Nanobody variants against a CARD domain-containing protein

The target is a CARD domain-containing protein from therian mammals, and the sequence used here may be just one domain of it. The binding site lies mostly on helices, with a short stretch of loop, and mixes hydrophobic side chains with polar and charged ones. The binder is a 116-residue nanobody.

Target sequence: MAAPSAGSQSALQPKEQMAADRGRRMLRGCGMHPDHQEALKKNRVVLAKELLLSELLEHLLERDIITLEMREHIQAKTGSFGQNVELLNLLPKRGPQAFDAFCEALHA

Starting nanobody: QLQLVESGGGLVQAGGSLRLSCTASGSTATMGWFRQGPGKEREFVAVIYGEGVITYYVDSVKGRFTISRDNAKNTLYLQMNSLKSEDTAVYYCAASRSLRPDYPYWGKGTRVTVSS

In silico complex, binder last:
């Protein structure tokens, strides 16, 4: 478990632990395909305005896309727009299955 | 009043391909395809939200059907590959001006028949 993960994160060579962590964290979705990240970005305003989170967050929790703590953090934001933005900031960081789970949950 | 007009249906042999189109008379946030087979209730096929690849498909068509849209032309597409007899149905375009899972606007449908 070294180097790669050097330091604070994991092996598979966590190729990104170094000096640019904050920048990388802000610019990358952890494991999300770039096209999926772009789709969320292009639709950010409509998603922030219109997402209905009551059932959607439960679907994401059931699929381990978010944790209970993340759900509580999202729900603590003021207003639906703020809660939606918090989810949209989080999804790109939640692994390669997050986008498909989100699309499935949006349909339900 | 938003109007939706489907086209591209027809008769095709199993294993074949067909592309459906649906032209909308104005802009939409959500567009989708539904179908109704003989003696069955209308069922969901696929949906596309906003722009890009925010899409979802019913399991029976995943990997065979691709939904897409061209917002400049207000047109929705469904590319159907590896068609099976169970895909025989009238296909309906549906739309909403929001992300809500309601579809207040529907086309008249286009028939797809897949022969053995």
């Amino acid at each position: 478990m070294a180097a790669p993960s050097a330091g604070s994160q994991s092996a598979l060579q966590p190729k990104e632990q170094m000096a640019a962590d904050r920048g990388r964290r802000m610019l990358r979705g952890c494991g999300m395909h770039p096209d999926h990240q772009e789709a969320l970005k292009k639709n950010r305003v409509v998603l922030a305005k219109e997402l209905l989170l009551s059932e959607l967050l439960e679907h994401l929790l059931e699929r381990d896309i978010i944790t209970l703590e993340m759900r509580e953090h999202i729900q603590a934001k003021t207003g639906s727009f703020g809660q939606n933005v918090e989810l949209l900031n989080l999804l790109p960081k939640r692994g390669p299955q997050a986008f498909d789970a989100f699309c499935e949950a949006l349909h339900a | 009043q938003l109007q939706l007009v489907e086209s591209g249906g027809g008769l095709v042999q199993a294993g074949g391909s067909l592309r459906l189109s649906c032209t909308a008379s104005g802009s939409t946030a959500t567009m989708g395809w539904f179908r109704q087979g003989p003696g069955k209730e209308r069922e969901f096929v696929a949906v596309i939200y906003g722009e890009g690849v925010i899409t979802y498909y019913v399991d029976s068509v995943k990997g065979r059907f691709t939904i897409s849209r061209d917002n400049a032309k207000n047109t929705l597409y469904l590319q159907m590959n590896s068609l099976k007899s169970e895909d025989t149905a009238v296909y309906y375009c549906a739309a909403s001006r929001s992300l809500r899972p309601d579809y207040p606007y529907w086309g008249k449908g286009t028939r797809v028949t897949v022969s053995s």

Every structure and binding outcome here is computed, and nothing has been measured. Residues are numbered sequentially along each chain, without an antibody numbering scheme. Each trial mutates the parent sequence, meaning the best nanobody so far.

In the starting model, the binder's Phe44, Tyr49 and Tyr56 together cover the target's Cys103, Glu104, Leu106 and His107. Binder Ile54 lies against target Ala39, Asn43, Phe99 and Cys103, while binder Leu99 and Arg100 meet the target stretch from Val46 to Leu52.

What does Y49F+E51S do to the starting design? Predicted binding is weaker, so the parent sequence stays. Binder Tyr49 rests on target Leu106 and hydrogen-bonds to the backbone of His107, while the backbone of binder Glu51 bonds to target Asn43. Phenylalanine lacks the tyrosine hydroxyl, and serine is shorter than glutamate and uncharged. Either change could matter, but the variant cannot be placed reliably on the target, so its contacts are unknown.

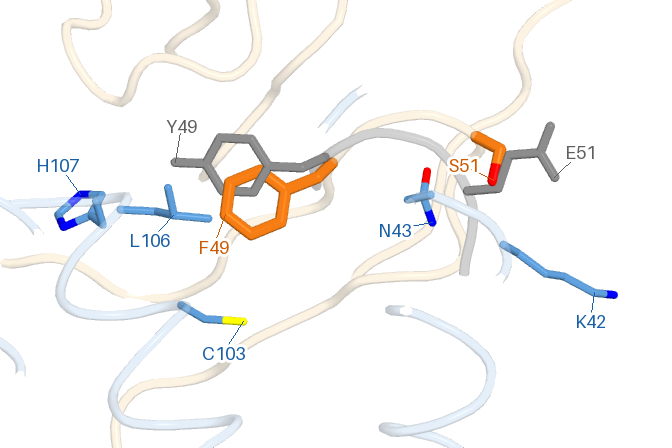
Y49F+E51S is shown near target Lys42, Asn43, Leu106 and His107, with old side chains gray, new ones orange and target residues blue. Dashes in these pictures mark polar contacts in a single prediction; a bond that most other predictions lack is treated as absent in the text.

How does V53G+S98G fare? It comes out far ahead in the prediction and becomes the parent sequence. Binder Val53 only grazes target Asp35, His36, Ala39 and Phe99, and Gly53 likewise grazes Ala39, Lys42 and Phe99. Binder position 98 hardly meets target Glu50 in either form. The gains appear next door, where binder Glu51 now leans on target Lys42 and the backbone of binder Gly52 hydrogen-bonds to target Asn43. Meanwhile, the binder loses the Tyr49 bond to target His107, the Ile54 contact with target Ala39 and the Arg100 contact with target Leu52. Glycine at 53 may let its loop settle more closely against the helix, though the trial cannot separate the two mutations.

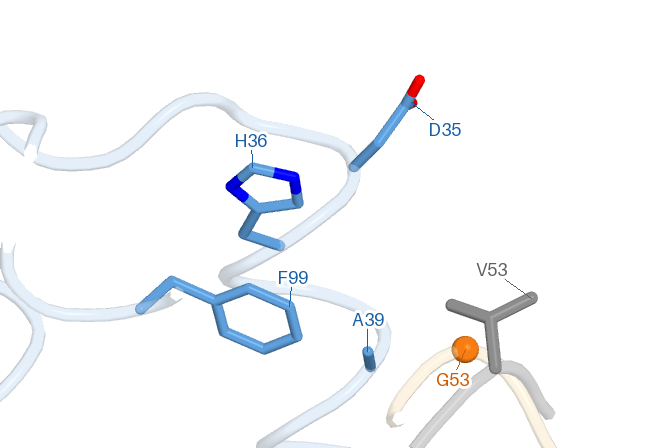
V53G is shown with target Asp35, His36, Ala39 and Phe99.

What follows from Y49V+G52Y? Predicted binding is much weaker, and the pair is dropped. In the parent sequence, Tyr49 touches target Leu106 and Gly52 bonds to target Asn43, but the variant has no dependable bound structure. Valine may be too short to reach the leucine, and tyrosine may crowd a spot where the binder's backbone approaches the target.

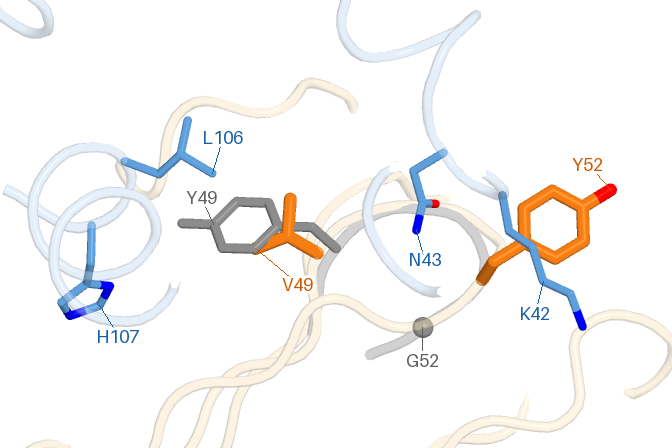
Y49V+G52Y is shown with target Lys42, Asn43, Leu106 and His107.

Where does Y56M stand against the parent sequence? It comes out behind in the prediction. Binder Tyr56 lies against target Glu104 and His107. Methionine keeps both and adds Cys103, and binder Tyr49 regains its bond to the target's His107 backbone. These contacts do not explain the loss, although a rigid aromatic ring may suit the surface beside a histidine better than a flexible chain does.

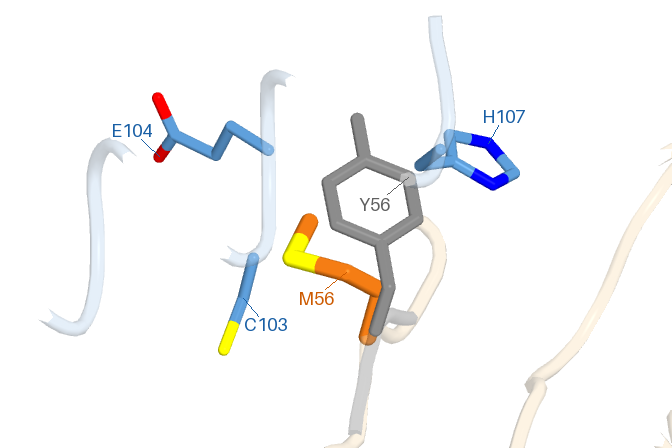
Y56M is shown with target Cys103, Glu104 and His107.

What is the effect of Y49T+I54A? The variant falls far behind in the prediction. Binder Tyr49 covers target Leu106, and binder Ile54 sits against target Asn43, Phe99 and Cys103. Shortening both plausibly leaves this largely hydrophobic patch uncovered, but the modelled complex is too uncertain to show it.

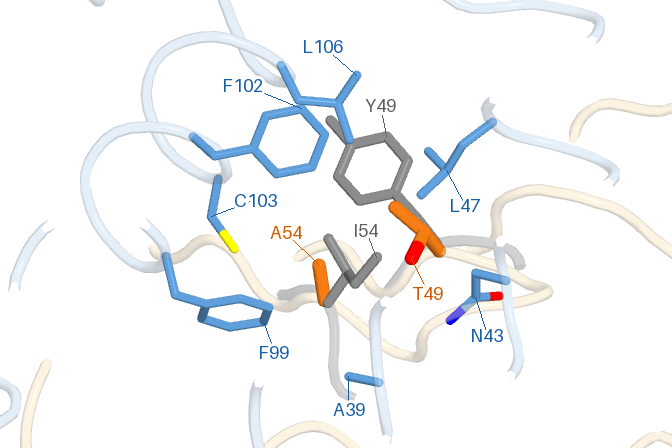
Y49T+I54A is laid onto the pose of the parent sequence, near target Asn43, Phe99, Cys103 and Leu106.

How does the nanobody respond to G52K+Y56S? Much weaker binding is predicted, with no trustworthy placement on the target. Lysine adds a long, charged side chain where binder Gly52 bonds to target Asn43, and serine removes the ring that meets target Glu104 and His107. Either mutation, or both, could be responsible.

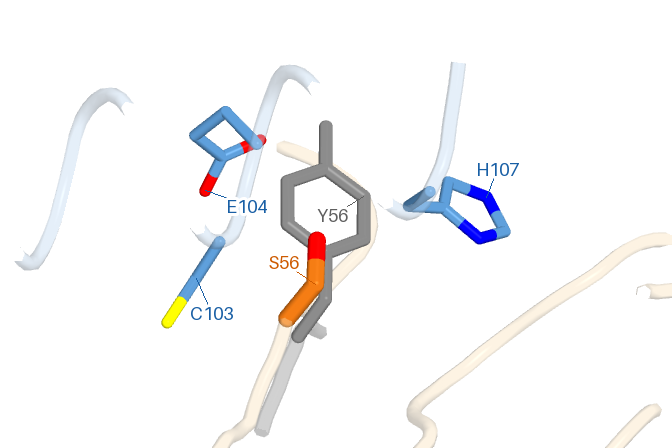
Y56S is shown with target Cys103, Glu104 and His107.

What happens with E51L+Y56K? Predicted binding is far weaker, and the new contacts are unresolved. Binder Glu51 lies against target Lys42, so leucine may give up a favorable pairing of charges. Lysine at binder position 56 could in principle pair with target Glu104, but it also removes the aromatic ring beside His107, and any benefit is invisible in this combination.

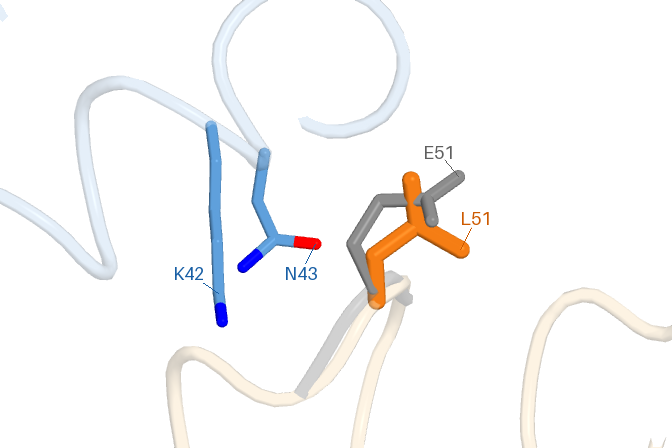
E51L is laid onto the pose of the parent sequence, beside target Lys42 and Asn43.

How does G52F+G53P compare? It comes out far behind in the prediction. The two binder glycines sit beside target Ala39, Lys42 and Asn43, with Gly52 supplying a backbone hydrogen bond. Phenylalanine adds bulk and proline restricts the backbone, so the loop may be unable to keep its shape. No clear binding arrangement emerges to confirm this.

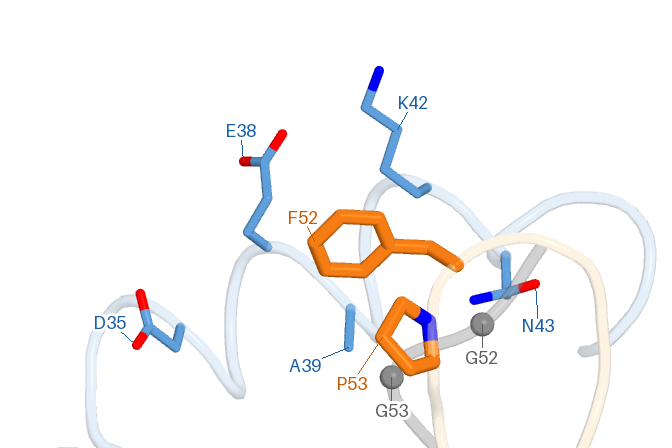
G52F+G53P is shown with target Asp35, Glu38, Ala39, Lys42 and Asn43.

What does I54Y do on its own? It makes predicted binding much weaker. Binder Ile54 fits among target Asn43, Phe99 and Cys103, whereas the tyrosine variant cannot be positioned with confidence. A likely reading is that this space accepts a branched aliphatic side chain but has too little room for a long ring with a polar tip.

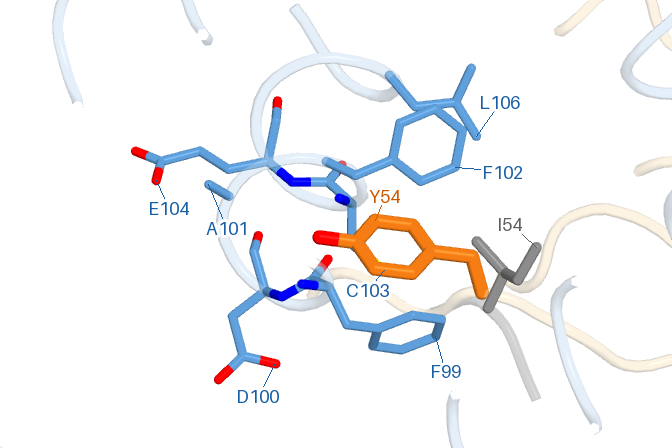
I54Y is laid onto the pose of the parent sequence, near target Phe99, Phe102, Cys103 and Leu106.

Where does G50N+T55I land? The prediction puts it far behind the parent sequence. Binder Gly50 brushes target Asn43, and asparagine brushes Val46 as well, while binder position 55 has only slight contact with target Cys103 before and after. Elsewhere, binder Tyr49 leaves target Leu106 for Asn43 and Val46, and binder Ile54 picks up target Ala39. The shift of Tyr49 suggests that the mutations disturb their neighbors, which may account for the loss.

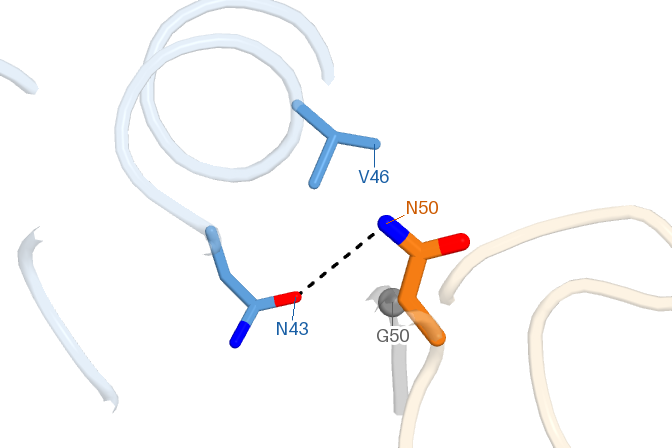
G50N is shown with target Asn43 and Val46.

What comes of L99F? Predicted binding is weaker. Binder Leu99 nestles against target Leu47 and Glu50 and makes a backbone hydrogen bond to Glu50. Phenylalanine touches both and adds Val46, but the bond disappears. Binder Tyr49 gains a bond to the target's Leu106 backbone, and binder Ile54 reaches target Leu47. The larger ring may displace the binder's backbone at a cost these additions do not repay.

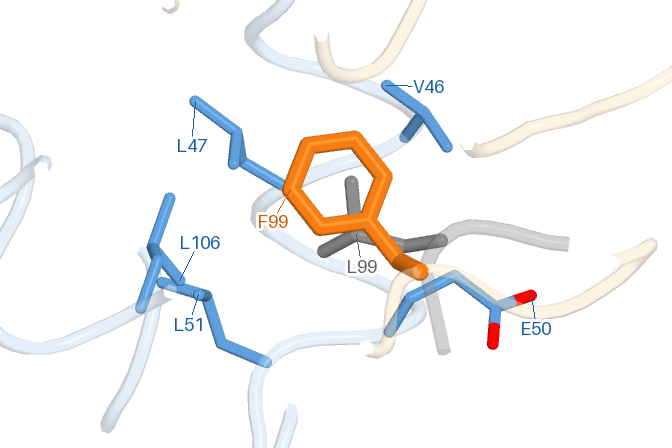
L99F is shown with target Val46, Leu47, Glu50, Leu51 and Leu106.

How does A29I fare? Predicted binding is stronger, and this variant becomes the parent sequence. Binder Ala29 has no lasting contact with the target, whereas isoleucine reaches target Val46. The longer hydrophobic side chain probably extends the interface by covering nonpolar surface that alanine leaves open.

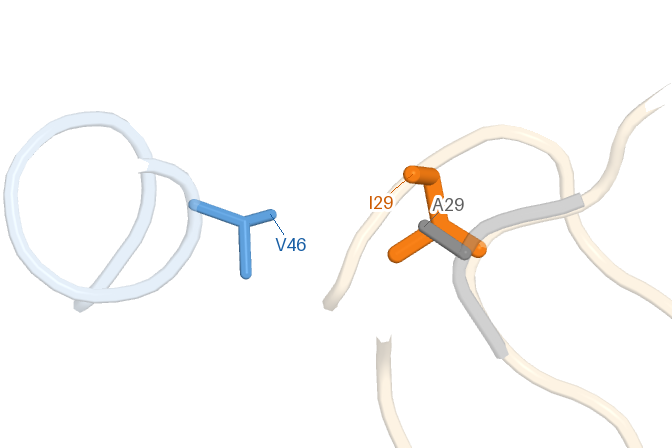
A29I is shown with target Val46.

What is the result of I54G+G98Y? It comes out far behind in the prediction and has no well-defined complex. Binder Ile54 now contacts target Asn43, Leu47 and Phe99, and glycine removes that side chain entirely. Tyrosine adds bulk where binder Gly98 skims target Glu50. Lost hydrophobic contact and a distorted loop are both plausible causes.

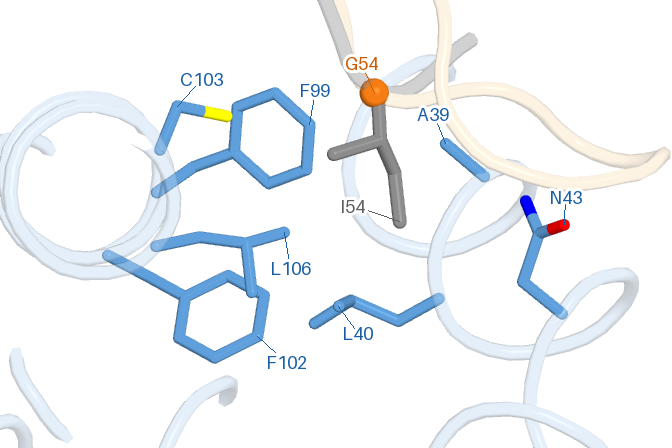
I54G is laid onto the pose of the parent sequence, near target Ala39, Asn43, Phe99 and Cys103.

What does G53L+I54V change? Predicted binding becomes much weaker. Leucine puts a large side chain where binder Gly53 passes close to target Ala39, Lys42 and Phe99, and valine trims a carbon from binder Ile54. The variant's placement is uncertain, so crowding at 53 cannot be told apart from a looser fit at 54.

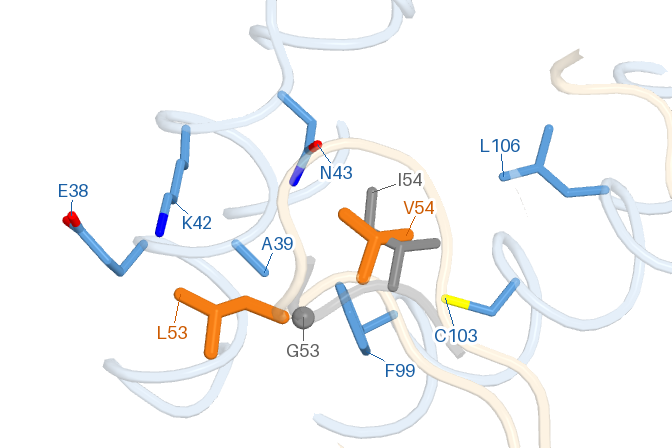
G53L+I54V is shown with target Ala39, Lys42, Asn43, Phe99 and Cys103.

How does L99V compare with the parent sequence? It trails far behind in the prediction. Binder Leu99 here contacts target Leu47, Glu50 and Leu51, with its backbone bond to Glu50. Valine still touches Glu50 but loses both leucines and the bond, while binder Tyr49 regains its bond to the target's His107 backbone. Valine seems too short for this hydrophobic patch, which fits the smaller penalty for phenylalanine, a residue that still reaches target Leu47.

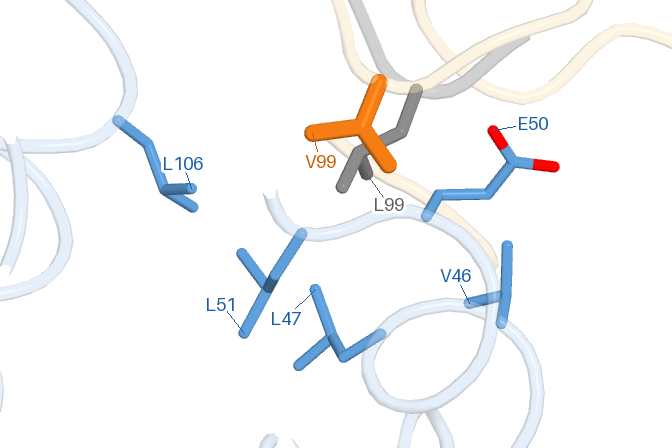
L99V is shown with target Val46, Leu47, Glu50, Leu51 and Leu106.

What does T30S do? It comes out behind in the prediction and is not kept. Neither threonine nor serine at binder position 30 holds a steady contact with the target, so the interface offers no direct explanation. The threonine methyl group might help shape the loop that carries Ile29.

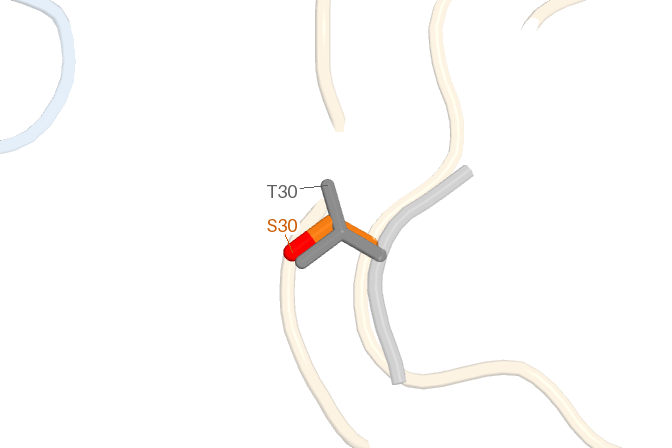
T30S is shown with no target residue close enough to be drawn.

The best design overall carries A29I+V53G+S98G, and its predicted binding is far stronger than that of the starting nanobody. Its interface is modelled with confidence and again includes binder Arg100 against target Leu52.

Best nanobody: QLQLVESGGGLVQAGGSLRLSCTASGSTITMGWFRQGPGKEREFVAVIYGEGGITYYVDSVKGRFTISRDNAKNTLYLQMNSLKSEDTAVYYCAASRGLRPDYPYWGKGTRVTVSS

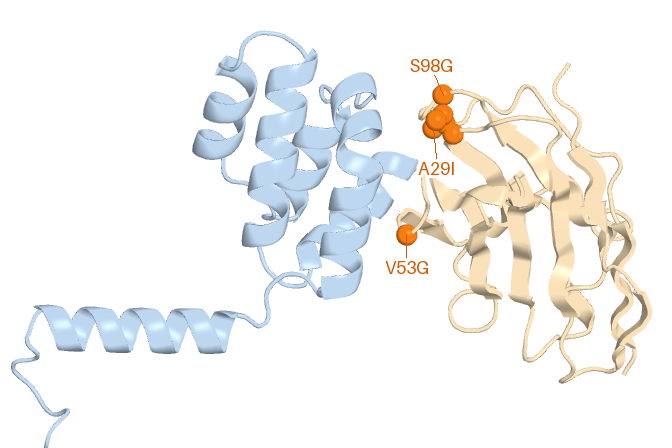
The whole final complex is shown with the target pale blue, the binder pale orange and the A29I+V53G+S98G positions as orange spheres.

Against this target, the predictions favor hydrophobic side chains of closely matched size. These are binder Ile54 against target Asn43, Leu47 and Phe99, binder Leu99 against target Leu47, Glu50 and Leu51, and binder Ile29 against target Val46. They also favor tyrosine at binder position 56, beside target Glu104 and His107, and probably at 49, over target Leu106, although position 49 changes only in pairs. Binder Phe44 and Arg100 make contacts too, but no trial tests them.

The favored binder also keeps backbone hydrogen bonds from Glu51 and Gly52 to target Asn43 and from Leu99 to target Glu50, with glycines alongside at 53 and 98. The predictions argue against tyrosine at 54, methionine at 56, valine or phenylalanine at 99 and serine at 30. With the lesser certainty of paired mutations, they also argue against shrinking Ile54, replacing Glu51 or adding bulk at binder positions 50, 52 and 53.